# Swapping side chains on a minibinder for RuvX

The target is the Holliday junction resolvase RuvX from Gammaproteobacteria.

Target sequence: MNKAQVVICFDYGTSKIGVCVGETVTGSANLLDVIDNDRFLADSLKIIFLEWRPDLCIVGEPESPSEDFKKGKKSFVNLIKTEFNLPIEYADETLSSQTVPKETSKHLLDSYSAKIIFEGWFNKK

Starting binder: QETQEEQERRMAERMERVLDAALEIIEADPGSERAKFAAYVLERFRAGRDEREEEEFLRRLRERAQ

Predicted starting complex, target first:
């Protein structure tokens, strides 16, 4: 049985990664700044994981990803598992035609996708 | 339901952890590209807070920089 109380959801991208932190007791979600998928990725994750101390990470599973996407996502997932010792679950990215709220800041659009991933995962539990 | 005091305490604890993480990177190799990145993250973290949170963040940052 999963007892995670704080979950971080990622919308992985080859250039940028959307991030959302969710609290399972309330079902609430916070959009975090989108992080760059660059040579500082491990440092970005270190800061995020120390700030929020998640129990579990959720990574989206898109339909028909490219080979470069799959390779990069595998490396990203391995980084989380090996460097940060956090468990990973996958959630389907049925990226619906949901409308992003107009008040969502442009720089947070990818993190809104991560929030959708959290909501899908949370509602299936 | 969390009170306002409980919310402020949780925020302060998170701010302390962000500061600790960034300073650890900076202190490991000052002047490096990783240290510059960590300093940039601290500035983004500060800039994204409301006025009250920003004042508390700056206070803790000054305390730890001494």
């Amino acid at each position: 049985m999963n007892k995670a109380q704080v979950v971080i959801c990622f919308d992985y991208g080859t250039s940028k990664i959307g991030v959302c932190v969710g609290e399972t007791v309330t079902g609430s979600a916070n959009l975090l700044d989108v992080i760059d998928n660059d040579r500082f990725l491990a440092d970005s994750l270190k800061i995020i994981f120390l700030e929020w101390r998640p129990d579990l990470c959720i990574v989206g599973e898109p339909e028909s990803p490219s080979e470069d996407f799959k390779k990069g996502k595998k490396s990203f997932v391995n980084l989380i598992k090996t460097e940060f010792n956090l468990p990973i679950e996958y959630a389907d990215e049925t990226l619906s035609s949901q409308t992003v709220p107009k008040e969502t800041s442009k720089h947070l659009l990818d993190s809104y996708s991560a929030k959708i991933i959290f909501e899908g995962w949370f509602n299936k539990k | 339901q969390e009170t306002q005091e409980e919310q402020e305490r949780r925020m302060a604890e998170r701010m302390e952890r962000v500061l600790d993480a960034a300073l650890e990177i900076i202190e490991a190799d000052p002047g490096s590209e990783r240290a510059k990145f960590a300093a940039y993250v601290l500035e983004r973290f500060r800039a994204g807070r409301d006025e009250r949170e920003e004042e508390e963040f700056l206070r803790r940052l000054r305390e730890r920089a001494q």

Every structure and every effect on binding here is a computed prediction, and none has been measured.

## Ala21 to Asp

Should the binder's Ala21 to Asp be considered a gain-of-binding swap? No, it is predicted to lose binding relative to the template, the best design so far, which for now is the starting binder. The swap puts a negative charge on the first helix. Neither design settles into a reliable position on the target, so no contact explains the loss.

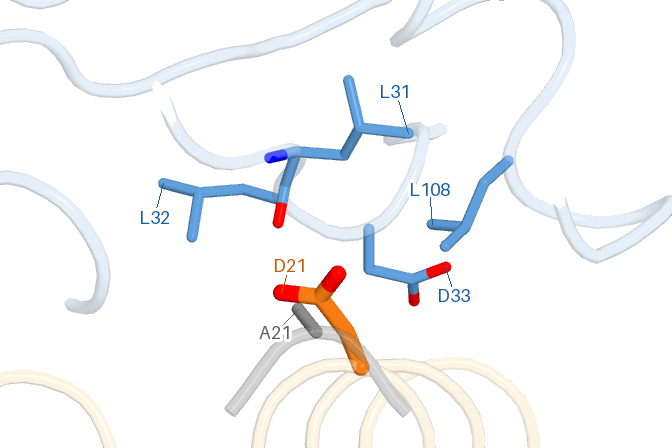
Ala21 to Asp near target Leu31, Leu32, Asp33 and Leu108, with the old binder laid onto the new pose, the old side chain gray, the new one orange and target residues blue. Each close-up shows one of several predicted models, with close polar atoms joined by dashes; some don't hold up in repeat predictions, and the text doesn't count them.

## Ile25 to Gln and Glu33 to Leu

Can you tell me whether Ile25 to Gln with Glu33 to Leu improves the binder's affinity? No, predicted affinity drops. The first helix trades a hydrophobic side chain for a polar one, and the second does the reverse. Placement remains uncertain, and we cannot separate the two effects.

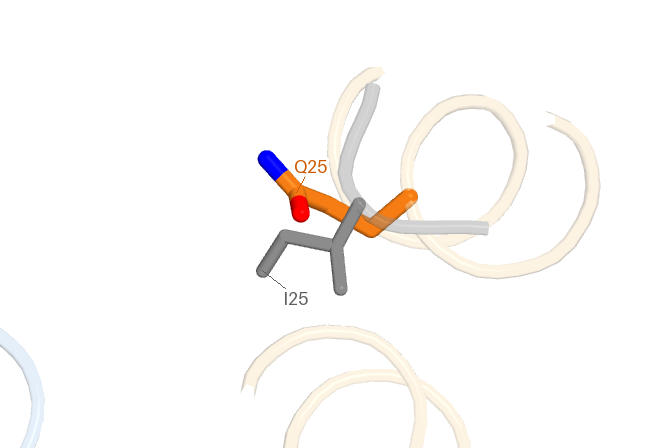
Ile25 to Gln, with the old binder laid onto the new pose and no target residue near enough to draw.

## Val18 to Ile

Would the Val18 to Ile mutant outcompete the template for the target? No, it is expected to lose. Isoleucine adds just one carbon to this branched side chain on the first helix. With no trustworthy pose for either design, the reason stays open.

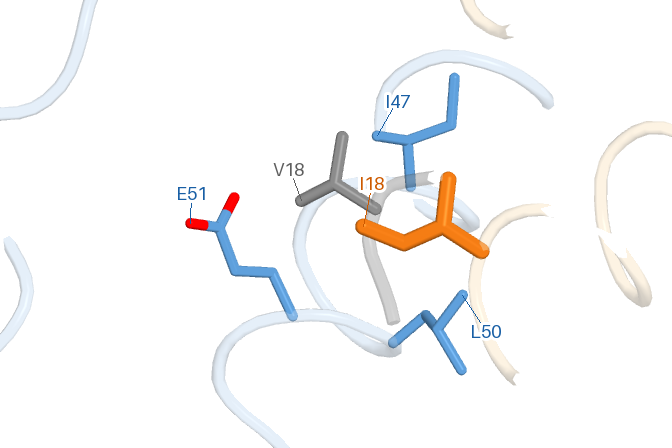
Val18 to Ile beside target Ile47, Leu50 and Glu51.

## Arg14 to Asn and Phe45 to Ala

Would the binder bind better or worse after Arg14 to Asn and Phe45 to Ala? Worse, according to the prediction. The first helix gives up a long, positive side chain and the second an aromatic ring. Both leave less to offer a partner, but we have no dependable contacts to confirm that as the cause.

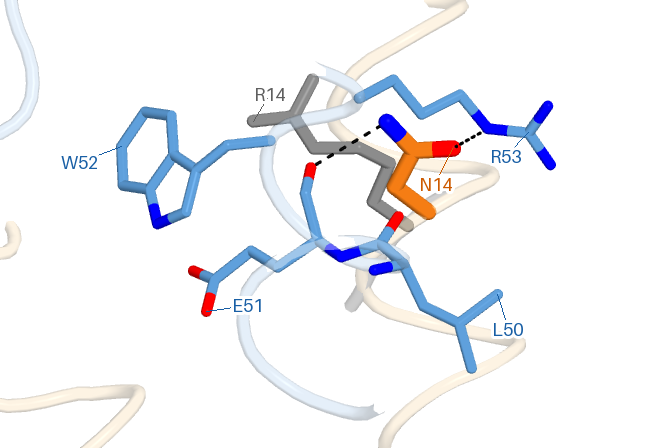
Arg14 to Asn near target Leu50, Glu51, Trp52 and Arg53, with the old binder laid onto the new pose.

## Arg17 to Met and Glu24 to Lys

How does the mutant with Arg17 to Met and Glu24 to Lys fare against the template? Its predicted binding is worse. Along the first helix, one charge disappears and another is reversed. The binder still has no clear place on the target, so the structures offer no explanation.

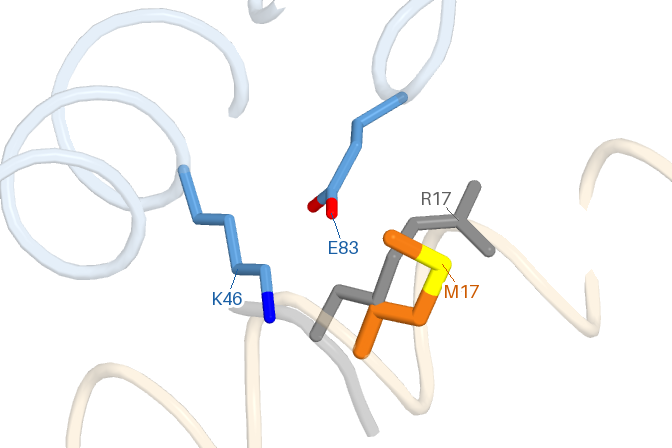
Arg17 to Met with target Lys46 and Glu83, the old binder laid onto the new pose.

## Lys36 to Glu and Glu55 to Arg

Would you expect Lys36 to Glu and Glu55 to Arg to help the binder engage the target? Yes, they are predicted to help, and this mutant becomes the template. The binder now takes up a well-defined pose.

Yet neither Glu36, on the second helix, nor Arg55, on the third, keeps a steady contact with the target. The two charge reversals may act indirectly, perhaps by steadying the binder's own fold. We cannot say which matters more.

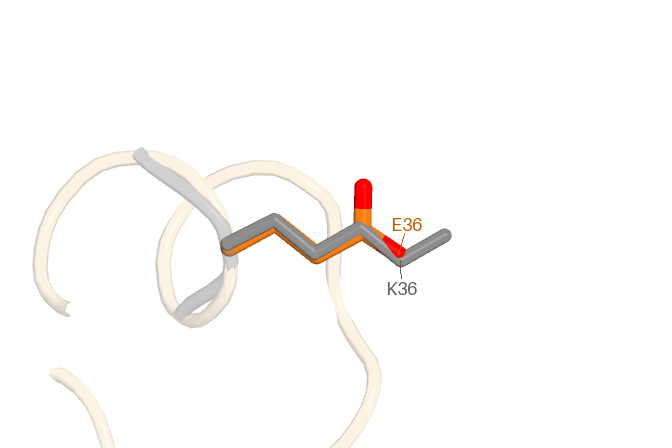
Lys36 to Glu, with no target residue close enough to draw.

## Phe37 to Leu and Arg44 to Ile

Do Phe37 to Leu and Arg44 to Ile make a gain-of-binding mutant? No, the predicted loss is large. On the template's second helix, Phe37 rests against target Phe40, Asp43 and Ser44, while Arg44 forms a salt bridge with target Asp33. Leucine has no flat ring and isoleucine no charge. Either loss could be why the mutant no longer holds a clear pose.

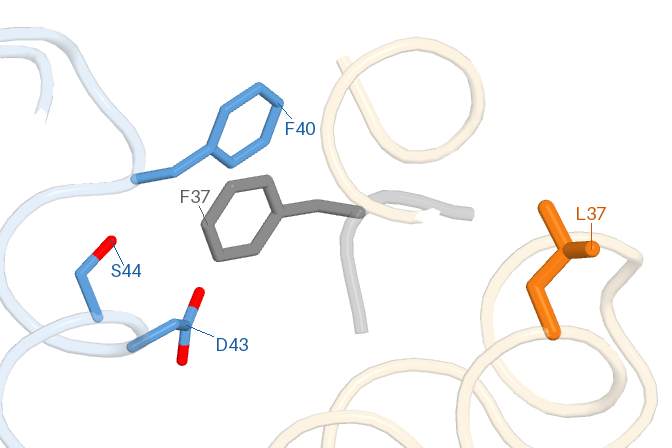
Phe37 to Leu by target Phe40, Asp43 and Ser44, with the mutant laid onto the template's pose.

## Arg17 to Val and Phe45 to Asn

Can anyone say whether Arg17 to Val with Phe45 to Asn improves affinity? No, computed affinity falls sharply. The binder's Arg17 lies along target Leu50, Glu51 and Arg53 and hydrogen-bonds to the backbone of the first two. Valine's side chain can neither reach as far nor donate those bonds. Phe45 only grazes target Glu51, so Arg17 looks the likelier reason the pose becomes uncertain, though the swaps come together.

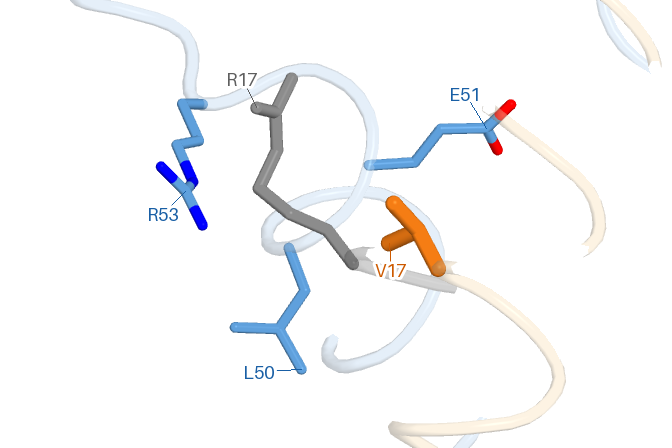
Arg17 to Val beside target Leu50, Glu51 and Arg53.

## Arg14 to Val and Ile25 to Phe

Would a mutant with Arg14 to Val and Ile25 to Phe outcompete the template? No, it is predicted to lose by a wide margin. The binder's Arg14 leans on target Glu51 and Trp52 and pairs with the charge of Glu51. Ile25 nestles against target Asp43, Lys46 and Ile47. Valine cannot make the salt bridge, and phenylalanine may fit poorly in isoleucine's place. No reliable pose survives.

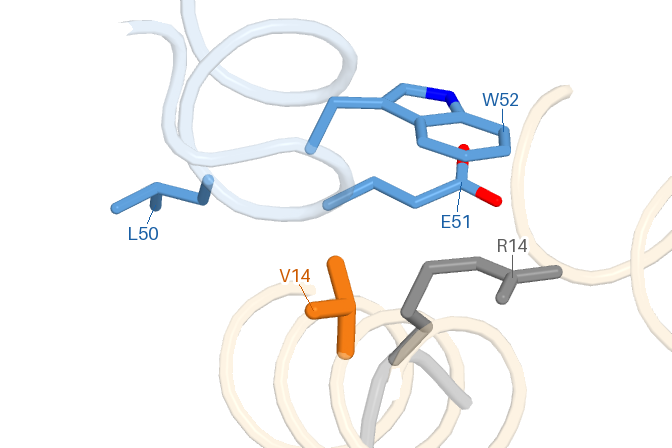
Arg14 to Val near target Leu50, Glu51 and Trp52, with the mutant laid onto the template's pose.

## Arg10 to Lys and Ile25 to His

Is binding better or worse after Arg10 to Lys and Ile25 to His? Much worse, as modelled, and the pose is lost. Arg10, early in the binder's first helix, makes a salt bridge with Glu23 on a target strand. Lysine keeps the charge but is shorter and offers fewer hydrogen bonds. Histidine brings a polar ring where Ile25 meets target Ile47 and its neighbors. Either swap could be responsible.

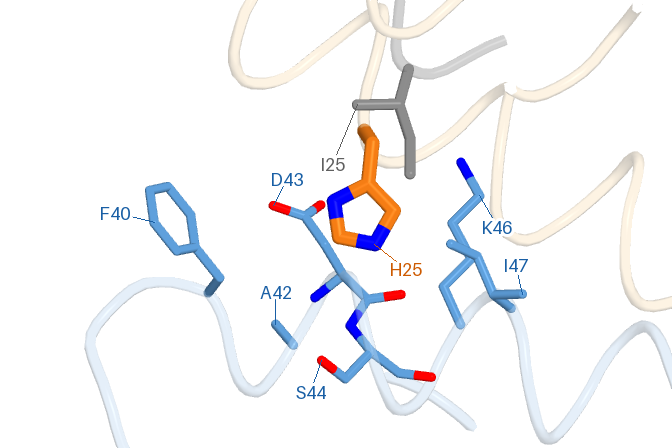
Ile25 to His near target Asp43, Lys46 and Ile47, with the mutant laid onto the template's pose.

## Arg17 to Glu and Glu24 to Tyr

How does Arg17 to Glu with Glu24 to Tyr compare with the template? It fares far worse in predicted binding, with no settled pose. The binder's Arg17 sits close to the like charge of target Arg53, so glutamate might seem attractive. But its side chain cannot donate hydrogen bonds to the target's backbone. Tyrosine, meanwhile, gives up Glu24's salt bridge with target Lys46. Those losses plausibly outweigh any relief from repulsion.

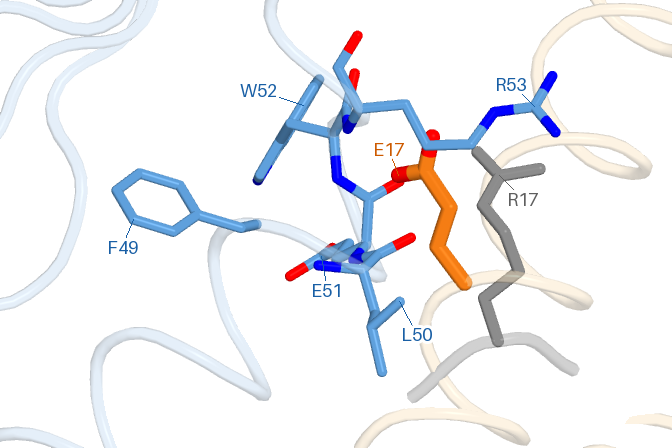
Arg17 to Glu near target Leu50, Glu51 and Arg53, with the mutant laid onto the template's pose.

## Glu33 to Lys and Arg44 to Pro

Should Glu33 to Lys and Arg44 to Pro help the binder engage? No, they are expected to hinder it severely. The binder's Glu33 pairs with target Arg39 and rests on Phe40, both in a loop. Lysine would face that arginine with a like charge. Proline removes the bridge from binder Arg44 to target Asp33 and may also distort the second helix. The mutant's placement becomes unreliable.

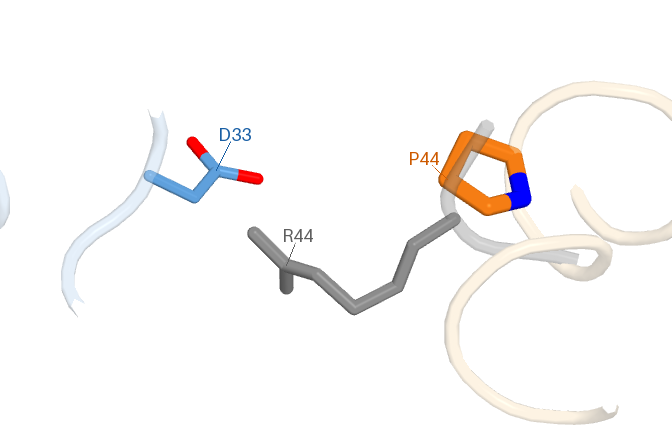
Arg44 to Pro near target Asp33, with the mutant laid onto the template's pose.

## Phe37 to Glu

Does Phe37 to Glu count as a gain-of-binding swap? No, predicted binding falls steeply, and the pose is no longer clear. Here a single swap accounts for the result. Glutamate takes the binder's ring away from target Phe40 and would bring a negative charge near target Asp43. Lost packing and repulsion probably both contribute.

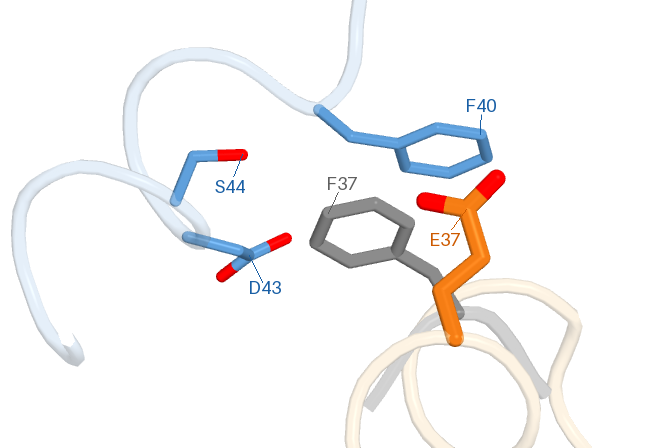
Phe37 to Glu by target Phe40, Asp43 and Ser44, with the mutant laid onto the template's pose.

## Ile25 to Tyr and Phe45 to Lys

Would you say that Ile25 to Tyr with Phe45 to Lys improves affinity? No, modelled affinity drops. Tyrosine is bulky for the spot Ile25 fills against target Asp43, Lys46 and Ile47. Lysine could in principle pair with target Glu51, which Phe45 just brushes, but the mutant has no dependable pose to show such a bond.

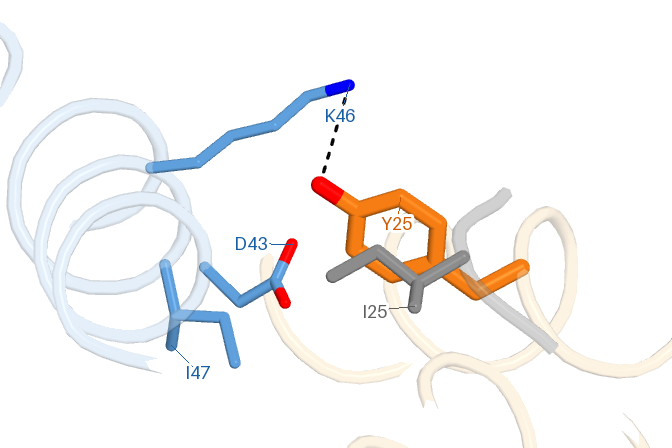
Ile25 to Tyr beside target Asp43, Lys46 and Ile47.

## Phe45 to Tyr and Arg46 to Ala

Would the mutant with Phe45 to Tyr and Arg46 to Ala outcompete the template? Yes, it is predicted to win by a wide margin, and both swaps pass into the new template. Where the binder's Phe45 hardly reaches target Glu51, Tyr45 sits against it and forms a hydrogen bond, as its added hydroxyl allows. The binder's Arg14 loses its salt bridge to the same glutamate.

Binder position 46 has no steady target contact before or after. That points toward the tyrosine as the source of the gain, although no mutant tests it alone.

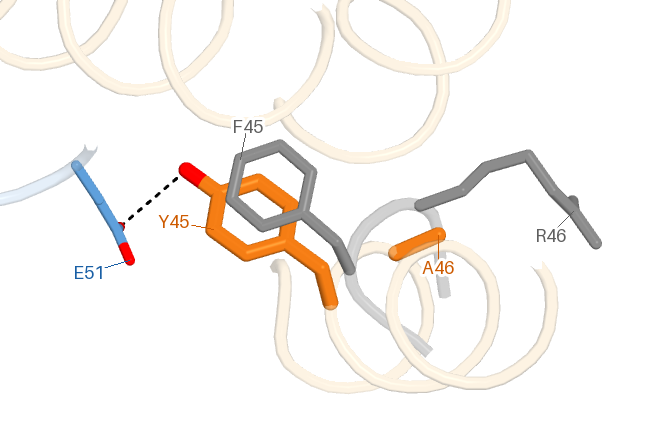
Phe45 to Tyr and Arg46 to Ala, with target Glu51.

## Glu24 to Asp

Will the binder bind better or worse after Glu24 to Asp? Neither, it is predicted to be similar, and the template keeps Glu24. Aspartate has the same charge but is one carbon shorter, and the salt bridge with target Lys46 dwindles to a glancing contact. This suggests that the full bridge is dispensable, at least while a negative charge stays nearby.

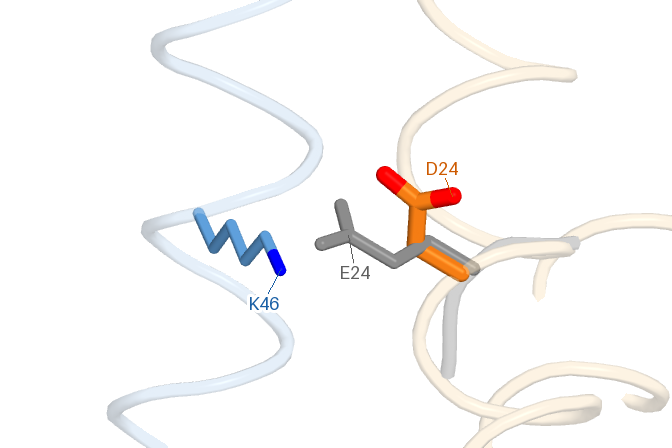
Glu24 to Asp beside target Lys46.

## Ala22 to Leu and Phe37 to Tyr

How does Ala22 to Leu with Phe37 to Tyr fare against the template? Far worse in predicted binding. Leu22 presses on target Ile47, which Ala22 only skims. Tyr37 keeps the packing on target Phe40 and Asp43 and adds a hydrogen bond to Ser44. However, the binder's Ala21 loses its contact with Ile47. The added bulk may push the helices out of their close fit, so new contacts need not mean a better interface.

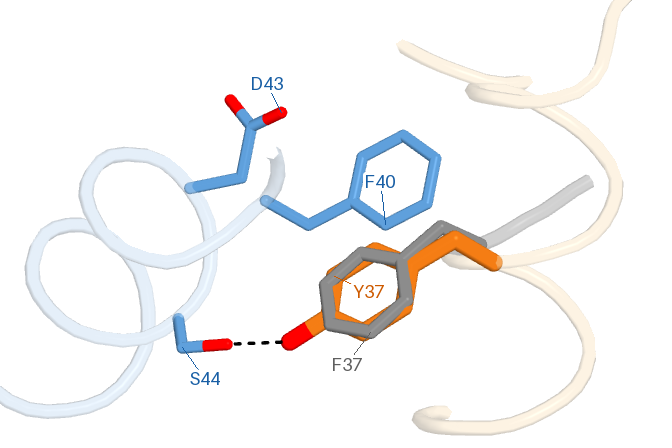
Phe37 to Tyr beside target Phe40, Asp43 and Ser44.

## Arg10 to Tyr and Phe37 to Thr

Would you expect Arg10 to Tyr and Phe37 to Thr to aid engagement? No, the prediction is that they hinder it greatly, leaving no reliable pose. Tyrosine cannot replace Arg10's salt bridge with target Glu23, and threonine is probably too small to cover target Phe40 as a ring does. The blame could lie with either or both.

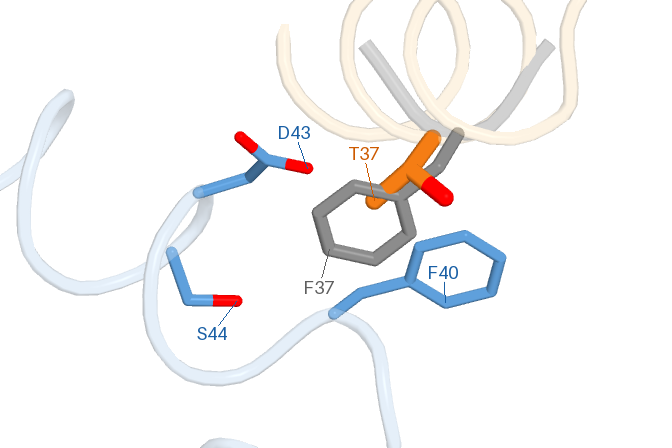
Phe37 to Thr by target Phe40, Asp43 and Ser44, with the mutant laid onto the template's pose.

## Phe37 to His

Should Phe37 to His be considered a gain-of-binding swap? Yes, it is predicted to gain binding, and it enters the template. His37 still lies against target Phe40 but gives up phenylalanine's contacts with Asp43 and Ser44. The contacts alone do not explain the gain. Perhaps a smaller, more polar ring preserves the useful packing while sitting more comfortably near those two polar residues.

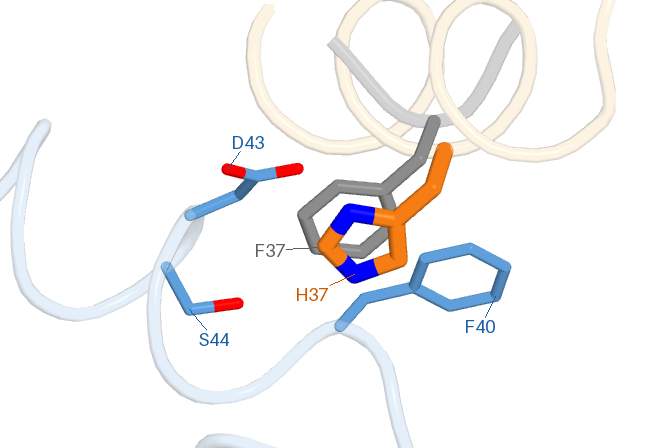
Phe37 to His beside target Phe40, Asp43 and Ser44.

## What this target wants from a binder

The best design overall carries Lys36 to Glu, Phe37 to His, Phe45 to Tyr, Arg46 to Ala and Glu55 to Arg. It has a well-defined modelled interface and is predicted to bind far better than the starting binder.

Final binder: QETQEEQERRMAERMERVLDAALEIIEADPGSERAEHAAYVLERYAAGRDEREEREFLRRLRERAQ

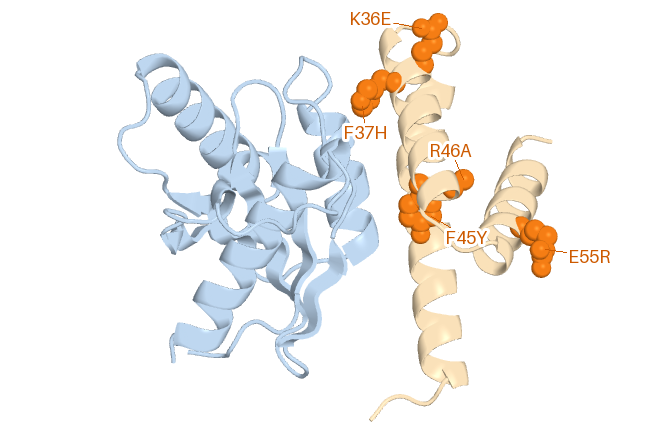
The final complex, with the target pale blue, the binder pale orange and side chains that differ from the start as orange spheres.

The predictions favor compact hydrophobic side chains against the target helix bearing Ile47. Binder Val18, Ala21, Ala22 and Val41 gather around that isoleucine, and Ile25 rests on target Asp43. Mutants with a larger residue at 22 or 25 all do worse, though each carries a second swap.

On one side of this patch, they favor a small polar ring, histidine, at binder position 37 against target Phe40. On the other, they favor a tyrosine at 45 that hydrogen-bonds to target Glu51, a long Arg14 against Glu51 and Trp52, and an Arg17 that reaches the backbone of Leu50 and Glu51.

Around the edge, the favored design matches charges: binder Arg10 with target Glu23, binder Glu33 with target Arg39, binder Arg34 with target Asp43, and binder Arg44 with target Asp33. Binder position 24, facing target Lys46, accepts either acidic residue. Away from the interface, Glu36 and Arg55 are favored as a pair.

The clearest thing to avoid, in these predictions, is glutamate at binder position 37. Paired swaps also warn against crowding the hydrophobic patch, replacing the interface arginines or putting proline in the second helix.